# Substitutions in a minibinder against a LysR-family regulator

The surface that this binder covered had two main parts: an exposed strand edge and, beside it, a largely hydrophobic patch of helices bordered by arginines. It belonged to a putative LysR-family transcriptional regulator from Alphaproteobacteria.

The target sequence: MYLMSVSRLTLKQLRAIQQVYRTGQISAAAEALNITQSATSVLIRQAETVLGATLFERTTRSLAPSAAGESVIGLVERILGDLSTLEETIRGLRDLERGRIRLTATPATGLTLLPETVRRFRAAYPAVSLILDDCAPDQFYSNIIEQRADFGIGTEPEDKSALDWQSLNSDPLCIICAVDHPFAERDCVGWRELKDQPLILSRRDYGVRGMVETTLAKLNIRARVVAEVGFLGSAAWMSACGIGFAILPGRLARAQPAPGIRSVPLVDPVVARDAGLVKRRRHTLSHSAERFIEMLAEDLQE

The starting minibinder, 80 residues long: MRFEVSNATFEIVDDKVIIRFTQRDLDGGDGDDGPSETQRLEFILDDDFRSYFELFYLLQYSNDLDEFRAQVEYIERRQR

In silico complex, binder last:
């Protein structure tokens, strides 16, 4: 027989652990909890007594997690996340006037797929808050498994033992060129036609540069990079001026505000970025999350 | 100037965009890394949602403080 109620940890103590971990300071944690610093310190000490371990260590002028603190913070976050889900469920399935959506997305997916849906969702449900957690590529699946996010938008997981995936989008790469360039009149352009052509690349891999470089390498084509940009809109503008060709997923290419450009699909091969909904197996999404995903799916059908 | 970012979050709540992160400077004058500092940026939400996402992702993949600051200034100037 295990003891279902052996833990005497309270929700206030769990929240104190979370806030001290996130902020690194008792004062900032106390402010986040809307209580005094002394009350915050008491909650931490009480939690440490119950758990039988020191969770935070004071160094010279900072507060850092101990080894035990690092070991348990994922569990603390998971417990608090499940409580949030419970509270949302009890408030009713249609309480879209208040709520909270916590998601993660790989950077390429997040930048290209989320902004328009977020804009539309906020217009329809302004009281629902949205939190996008750390999107480092190596954290995407762990954020979902460890319940730091309710769901993710990203690539299909190789290991589906803990995760479900539902395809939402496959977005082939296109070139962007000036409307007066001969390529602009084509139905498609082959990758091999880019040999010795002036390319504009991003300095950051928004999920495109790596795909472009990999594809060119497989086809043994040397790129003539004439410019590198930090901002994707600059690439579209430079293309409009005839400086060179940018390569973007088709959806992102069509969303560029620069006049005087044309997007043309790249083929032979077709290289596409796939994205979908990733969640924990058997996890029931909140109404707010389900509505957001429905809007995202609608936006991606265009 | 180079820097390292961790624990970044992007939140939209009410009429605000809030970006939080932990920053550690990597170019500390004598070659030593600086201490970690928690940072918070707050903007009034407007129609250019993509710029907030670009700023957030710039944090995750750039270690160039000047580029990051330029994007912050762009958003702040837009909101005057």
């Amino acid at each position: 027989m295990y003891l279902m109620s052996v833990s005497r940890l309270t929700l206030k103590q769990l929240r104190a652990i979370q806030q001290v971990y996130r902020t690194g300071q008792i004062s900032a944690a106390a402010e986040a909890l809307n209580i005094t610093q002394s009350a915050t310190s008491v909650l931490i000490r009480q939690a440490e007594t119950v758990l039988g371990a020191t969770l935070f260590e004071r160094t010279t002028r900072s507060l850092a997690p101990s080894a035990a603190g690092e070991s348990v913070i994922g569990l603390v976050e998971r417990i608090l996340g499940d409580l949030s889900t419970l509270e949302e469920t009890i408030r009713g399935l249609r309480d879209l006037e208040r709520g909270r959506i916590r998601l993660t997305a790989t950077p390429a997916t997040g930048l290209t797929l989320l902004p328009e849906t977020v804009r539309r969702f906020r217009a329809a449900y302004p009281a629902v808050s949205l939190i996008l957690d750390d999107c480092a590529p190596d954290q995407f699946y762990s954020n979902i498994i460890e319940q730091r996010a309710d769901f993710g938008i990203g690539t299909e997981p190789e290991d589906k033992s803990a995760l479900d995936w539902q395809s939402l989008n496959s977005d082939p790469l296109c070139i962007i060129c000036a409307v007066d360039h001969p390529f602009a009149e084509r139905d498609c352009v082959g990758w091999r036609e880019l040999k010795d052509q002036p390319l504009i690349l991003s300095r950051r891999d928004y999920g495109v540069r790596g795909m472009v470089e990999t594809t060119l390498a497989k086809l043994n084509i040397r790129a003539r990079v004439v410019a590198e940009v930090g901002f994707l809109g600059s690439a579209a503008w430079m293309s409009a001026c005839g400086i060179g060709f940018a390569i973007l997923p088709g959806r992102l290419a069509r969303a560029q505000p620069a006049p005087g450009i044309r997007s043309v699909p790249l083929v032979d091969p077709v290289v596409a970025r796939d994205a979908g909904l990733v969640k924990r197996r058997r996890h029931t999404l909140s109404h707010s999350a389900e509505r957001f995903i429905e809007m995202l799916a609608e936006d991606l059908q265009e | 100037m180079r820097f390292e970012v961790s624990n970044a979050t992007f939140e939209i709540v009410d009429d605000k965009v809030i970006i939080r992160f932990t920053q550690r400077d990597l170019d500390g004058g004598d070659g030593d890394d600086g201490p970690s500092e928690t940072q918070r940026l707050e903007f009034i939400l407007d129609d250019d949602f993509r710029s907030y996402f670009e700023l957030f992702y710039l944090l995750q993949y750039s270690n160039d403080l000047d580029e990051f600051r330029a994007q912050v200034e762009y958003i702040e100037r837009r909101q005057r």

All the structures and binding outcomes here were computed, and none was measured. At the start, the binder's second strand paired with the target strand around Leu130 and Leu132, while its first helix lay across the neighboring patch. Each candidate was made from the best design so far, which we'll call the baseline, and compared with it.

1. We began with Phe10Met, in the binder's second strand, where phenylalanine rested against target Leu132 and shared a backbone hydrogen bond with it. Following this substitution, the complex was predicted to be more stable. Methionine kept both interactions, and binder Ala8, Thr9 and Glu11 gained contacts with target Asp134, Asp133 and Ser129, respectively. A flexible side chain may have let the strands settle closer together. This became the baseline.

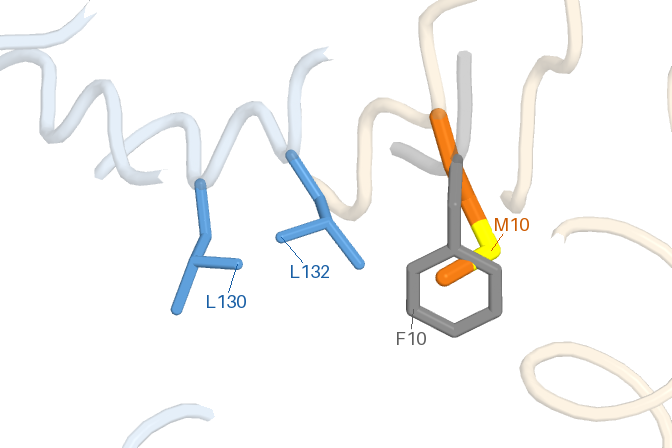
Phe10Met, with the old side chain in gray, the new one in orange, and target Leu130 and Leu132 in blue. Dashes in these pictures mark polar contacts in a single prediction; a bond that most other predictions lack is treated as absent in the text.

2. Next door, Glu11Leu replaced a glutamate that hydrogen-bonded to target Ser129 and lay against Ile131. After this substitution, predicted affinity was about the same. Leucine kept the Ile131 contact but lost the hydrogen bond, perhaps trading a polar interaction for comparable hydrophobic packing. The baseline stayed as it was.

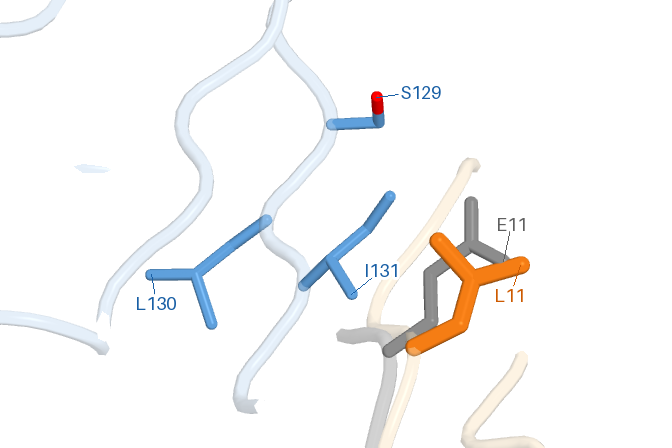
Glu11Leu beside target Ser129, Leu130 and Ile131.

3. Thr38Ala shortened a residue in the binder's fourth strand that had no lasting contact with the target. Here's what it did: it left computed affinity essentially unchanged. Alanine made no steady contact either, so there was probably little to gain or lose. It was not kept.

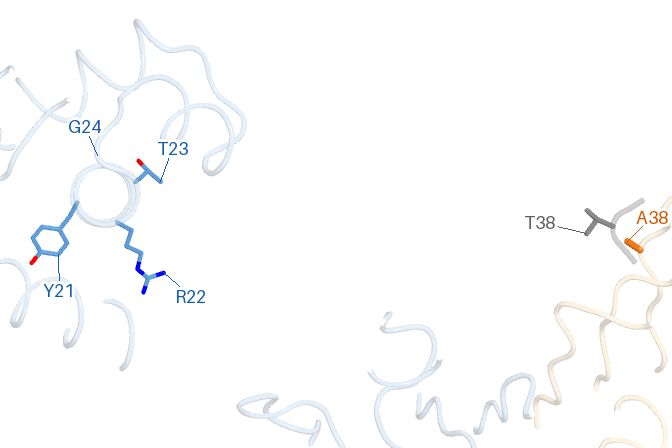
Thr38Ala, shown with target Tyr21, Arg22, Thr23 and Gly24.

4. Tyr57Ile took us to the binder's first helix. The tyrosine hydrogen-bonded to the backbone of target Ala105 and nestled among Thr106, Pro107, Gly110, Leu111 and Leu132. Following the substitution, the modelled complex was less stable. Isoleucine touched target Pro107, Leu111 and Tyr206 but gave up the other partners. Its short, branched shape probably fitted this recess less well, and tyrosine stayed.

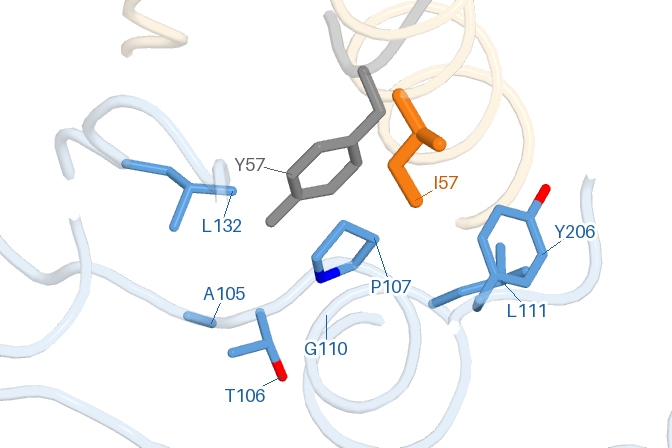
Tyr57Ile among target Ala105, Pro107, Leu111 and Tyr206.

5. This candidate combined Glu11Leu, Phe53Leu and Glu54Asp. Binder Glu11 met target Ser129 and Ile131; in the first helix, Phe53 sat against target Leu114, Pro115, Val118 and Leu132, and Glu54 against Leu111. After these substitutions, predicted affinity was far lower. Leu11 still met both strand partners, but Leu53 reached only target Leu111 and Pro115, and Asp54 scarcely reached the surface. Since Glu11Leu alone had been neutral, the shortened helix residues were the likelier cause. None was carried forward.

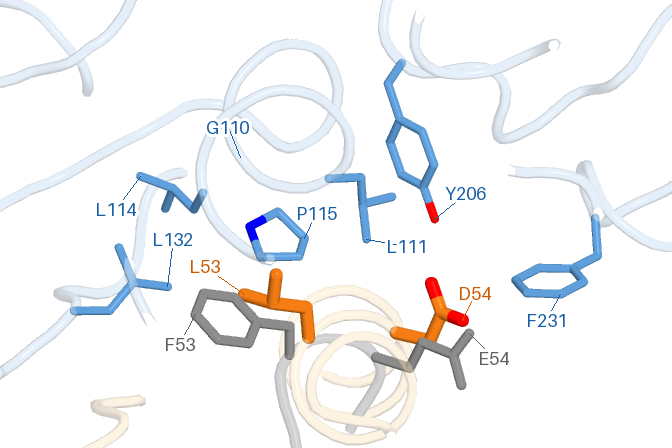
Phe53Leu and Glu54Asp with target Leu111, Leu114, Pro115 and Leu132.

6. Phe53Trp put a larger ring where the binder's phenylalanine met target Leu114, Pro115, Val118 and Leu132. Here's what that did: it lowered predicted affinity. Tryptophan gained target Gly110 but lost Val118, and binder Ala8 and Phe56 lost contacts with target Asp134 and Asp133. The extra bulk may have disturbed the neighboring fit. The baseline kept phenylalanine.

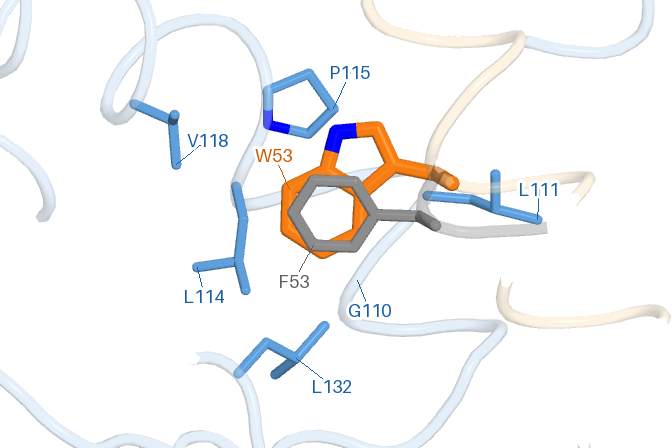
Phe53Trp among target Gly110, Leu114, Pro115, Val118 and Leu132.

7. Ile12Tyr, Phe56Asn and Gln60Trp came together. In the binder's strand, Ile12 touched target Arg122 and paired with the Leu130 backbone. In its helix, Phe56 covered target Leu132 through Asp134, while Gln60 touched Asp134 and Cys135 and hydrogen-bonded to the backbones of Cys135 and Ala136. Following these substitutions, the complex was predicted to be far less stable. The binder could not be placed reliably, so no contacts could tell us which change mattered. Crowding and lost interactions were both plausible, and the candidate was dropped.

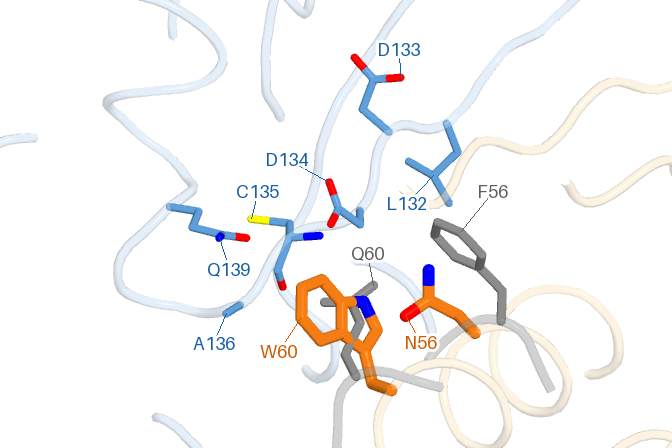
Gln60Trp and Phe56Asn, laid onto the earlier design's pose, near target Leu132 through Ala136.

8. Phe53Thr placed a small polar residue where the binder's ring had met target Leu114, Pro115, Val118 and Leu132. After this substitution, computed affinity was far lower, and no trustworthy bound arrangement emerged. Threonine probably left the hydrophobic pocket unfilled, and its branching may also have suited the helix poorly. The baseline stood.

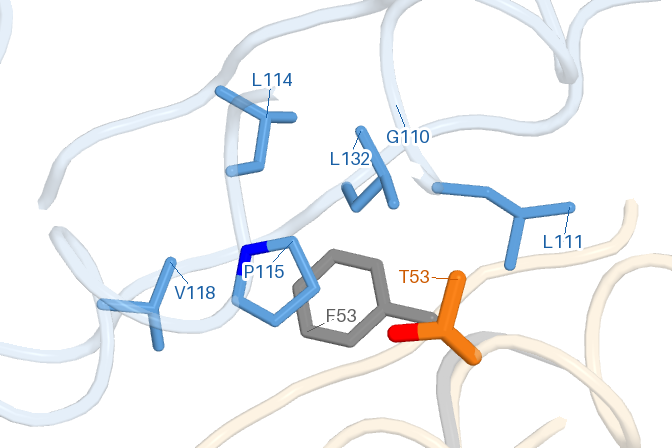
Phe53Thr, overlaid on the earlier design's pose, with target Leu114, Pro115, Val118 and Leu132.

9. Tyr57Phe removed just the hydroxyl through which the binder's tyrosine bonded to target Ala105. Here's what it did: it kept predicted affinity about level. The ring still lay against target Thr106, Pro107, Gly110 and Leu111, and touched Cys135 in place of Leu132. That suggested the hydrogen bond was dispensable. With no clear gain, tyrosine remained.

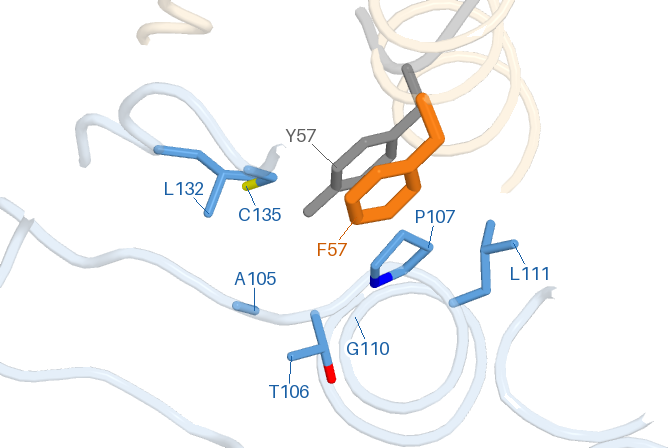
Tyr57Phe beside target Ala105, Pro107, Leu111 and Cys135.

10. Next came Asp15Asn, Phe49Met and Tyr57Gln. Binder Asp15, in a loop, grazed target Arg122; Phe49, in the first helix, covered target Pro115, Val118 and Arg119; and Tyr57 filled its recess by target Pro107. Following these substitutions, the modelled complex was about equally stable. Asn15 hydrogen-bonded to Arg122, Met49 kept the same partners, and Gln57 held only Pro107. The new bond may have offset lost packing, though the effects could not be separated. A ring at position 57 was apparently not essential in this combination. The baseline did not change.

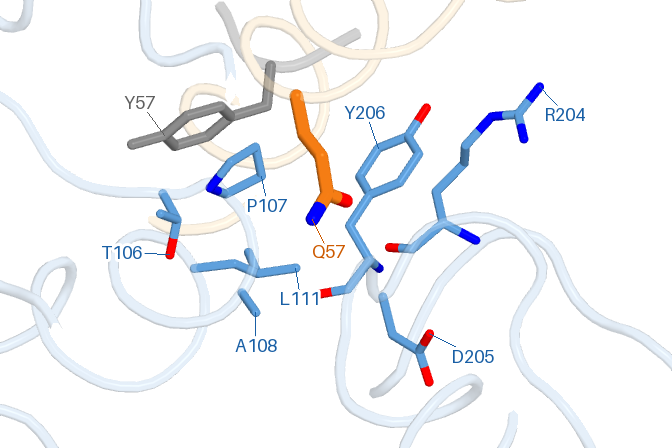
Tyr57Gln with target Thr106, Pro107, Leu111 and Tyr206.

11. Ser6Thr, Thr38Pro and Asn63Gly altered the binder's first strand, fourth strand and a loop. Ser6 brushed target Asp134, and the other two had no steady partners. After these substitutions, predicted affinity was far lower. Pro38 just reached target Thr59, while Thr6 and Gly63 made no lasting contact. The modest contact changes did not explain so large a drop. Proline might have disrupted its strand, or glycine loosened the loop. All three were discarded.

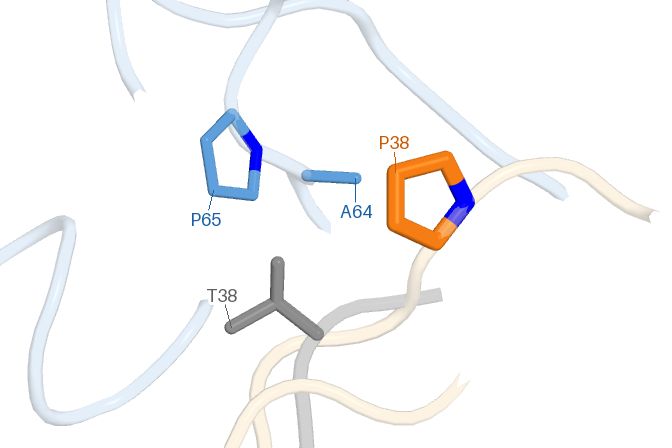
Thr38Pro, with the old binder laid onto the new pose, near target Ala64 and Pro65.

12. This candidate carried Ser36Tyr, Tyr57Asn and Gln60Met. Binder Ser36, in the fourth strand, had no regular partner, whereas Tyr57 and Gln60 both lay against the target and bonded to its backbone. Here's what the trio did: it lowered computed affinity. Tyr36 found no partner, Asn57 only skimmed the recess, and Met60 touched target Asp134 without the bonds to Cys135 and Ala136. Weakening two helix contact points at once was the likely cost, and the baseline held.

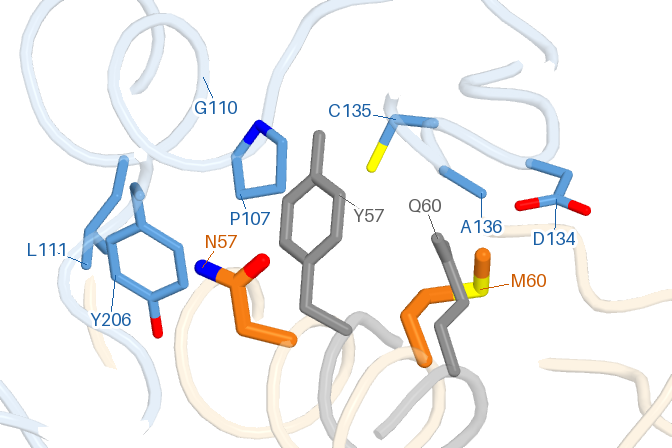
Tyr57Asn and Gln60Met with target Pro107, Leu111, Asp134, Cys135 and Ala136.

13. Then came Ser6Val, Asp14Gly and Leu58Met. Binder Ser6 lightly touched target Asp134, the loop residue Asp14 bonded through its backbone to target Arg122 and Pro126, and Leu58, in the first helix, had no steady contact in the baseline. Following these substitutions, the complex was predicted to be more stable. Met58 reached target Phe231, Gly14 kept both backbone bonds, and Val6 had no regular partner. Methionine against an aromatic ring offered one explanation, although valine's preference for strands or glycine's freedom in turns could also have helped. All three entered the baseline.

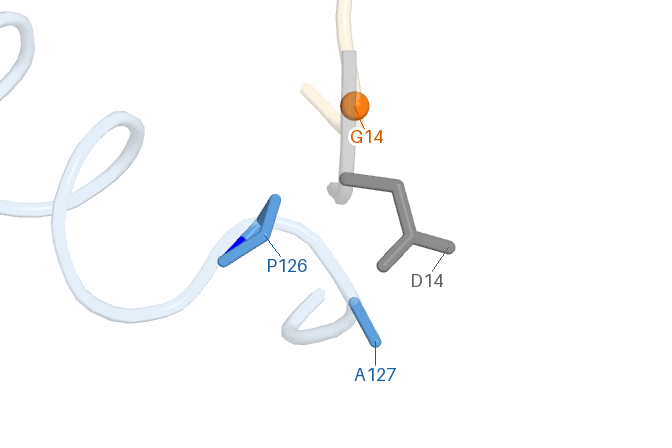
Asp14Gly beside target Pro126 and Ala127.

14. Leu45Tyr, Phe53Tyr and Glu54Ile changed a binder loop residue touching target Arg122, the ring in the pocket by target Leu114 and Val118, and its neighbor on target Leu111. After these substitutions, predicted affinity was lower. The binder shifted: Tyr53 bonded to the backbone of target Ala105 and left Leu114, Pro115 and Val118. Tyr45 kept Arg122, while Ile54 hardly met Leu111. The added hydroxyl may have drawn the ring out of its pocket, but it was not tested alone. The candidate was set aside.

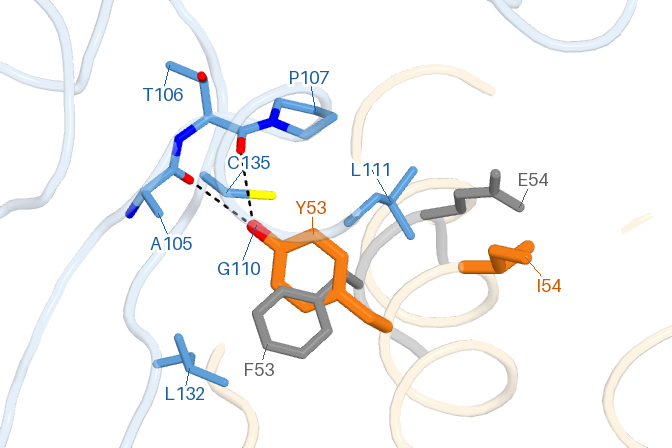
Phe53Tyr and Glu54Ile with target Ala105, Gly110, Leu111 and Leu132.

15. Leu45Ala, Arg50Gly and Tyr74Arg spanned a binder loop and both helices. Leu45 leaned on target Arg122, Arg50 grazed target Leu111, Pro115 and Leu252, and Tyr74 had no lasting contact. Here's what they did: they raised predicted affinity. Ala45 still met Arg122, while Gly50 and Arg74 made only glancing contacts. Nearby, binder Asp47 and Phe49 gained contacts with target Arg119 and Pro115. Smaller side chains may have let this end of the helix sit closer, though no single substitution could take the credit. All three were kept.

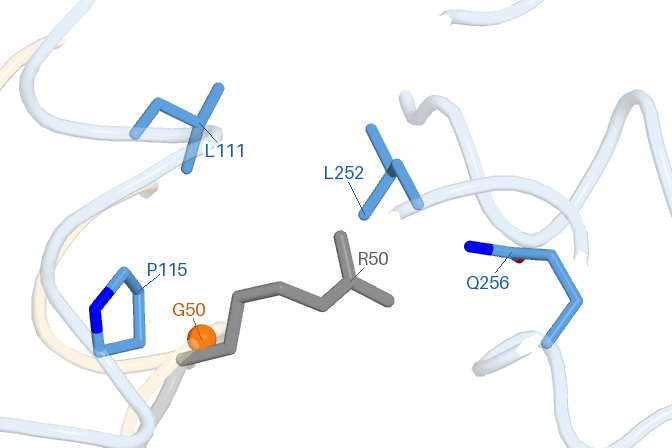
Arg50Gly near target Leu111, Pro115, Leu252 and Gln256.

That candidate was the best overall, and was predicted to bind far better than the start. It carried Ser6Val, Phe10Met, Asp14Gly, Leu45Ala, Arg50Gly, Leu58Met and Tyr74Arg.

The final sequence: MRFEVVNATMEIVGDKVIIRFTQRDLDGGDGDDGPSETQRLEFIADDDFGSYFELFYMLQYSNDLDEFRAQVERIERRQR

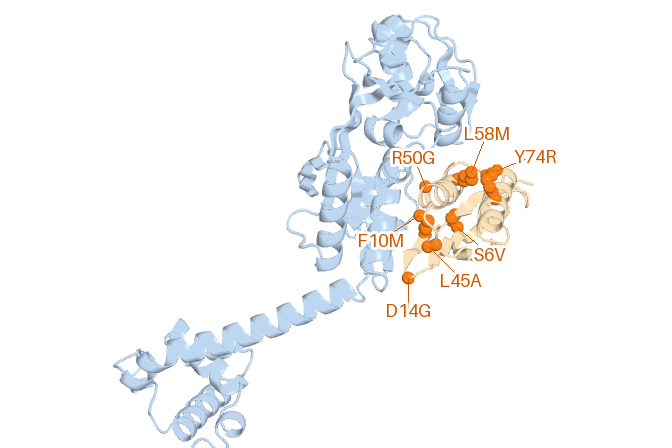
The whole final complex, with the target in pale blue, the binder in pale orange, and side chains that differ from the start as orange spheres.

So what did this target want? The predictions favored backbone pairing along its exposed strand through binder positions 8 to 14, with methionine preferred to phenylalanine at 10. On the binder's helix, they favored phenylalanine at 53 and tyrosine or phenylalanine at 57, although glutamine at 57 was tolerated in one combination. Around these, the best design had hydrophobic side chains at 49, 56 and 58, a glutamine at 60 bonding to the target backbone, and a glutamate at 67 paired with target Arg204. Small residues at 45 and 50 were favored as part of a group.

The predictions argued against making position 53 smaller, bulkier or more polar, and against isoleucine at 57. Less certainly, because the substitutions came in groups, they also argued against giving up the hydrogen bonds at 60 or putting proline into the binder's fourth strand.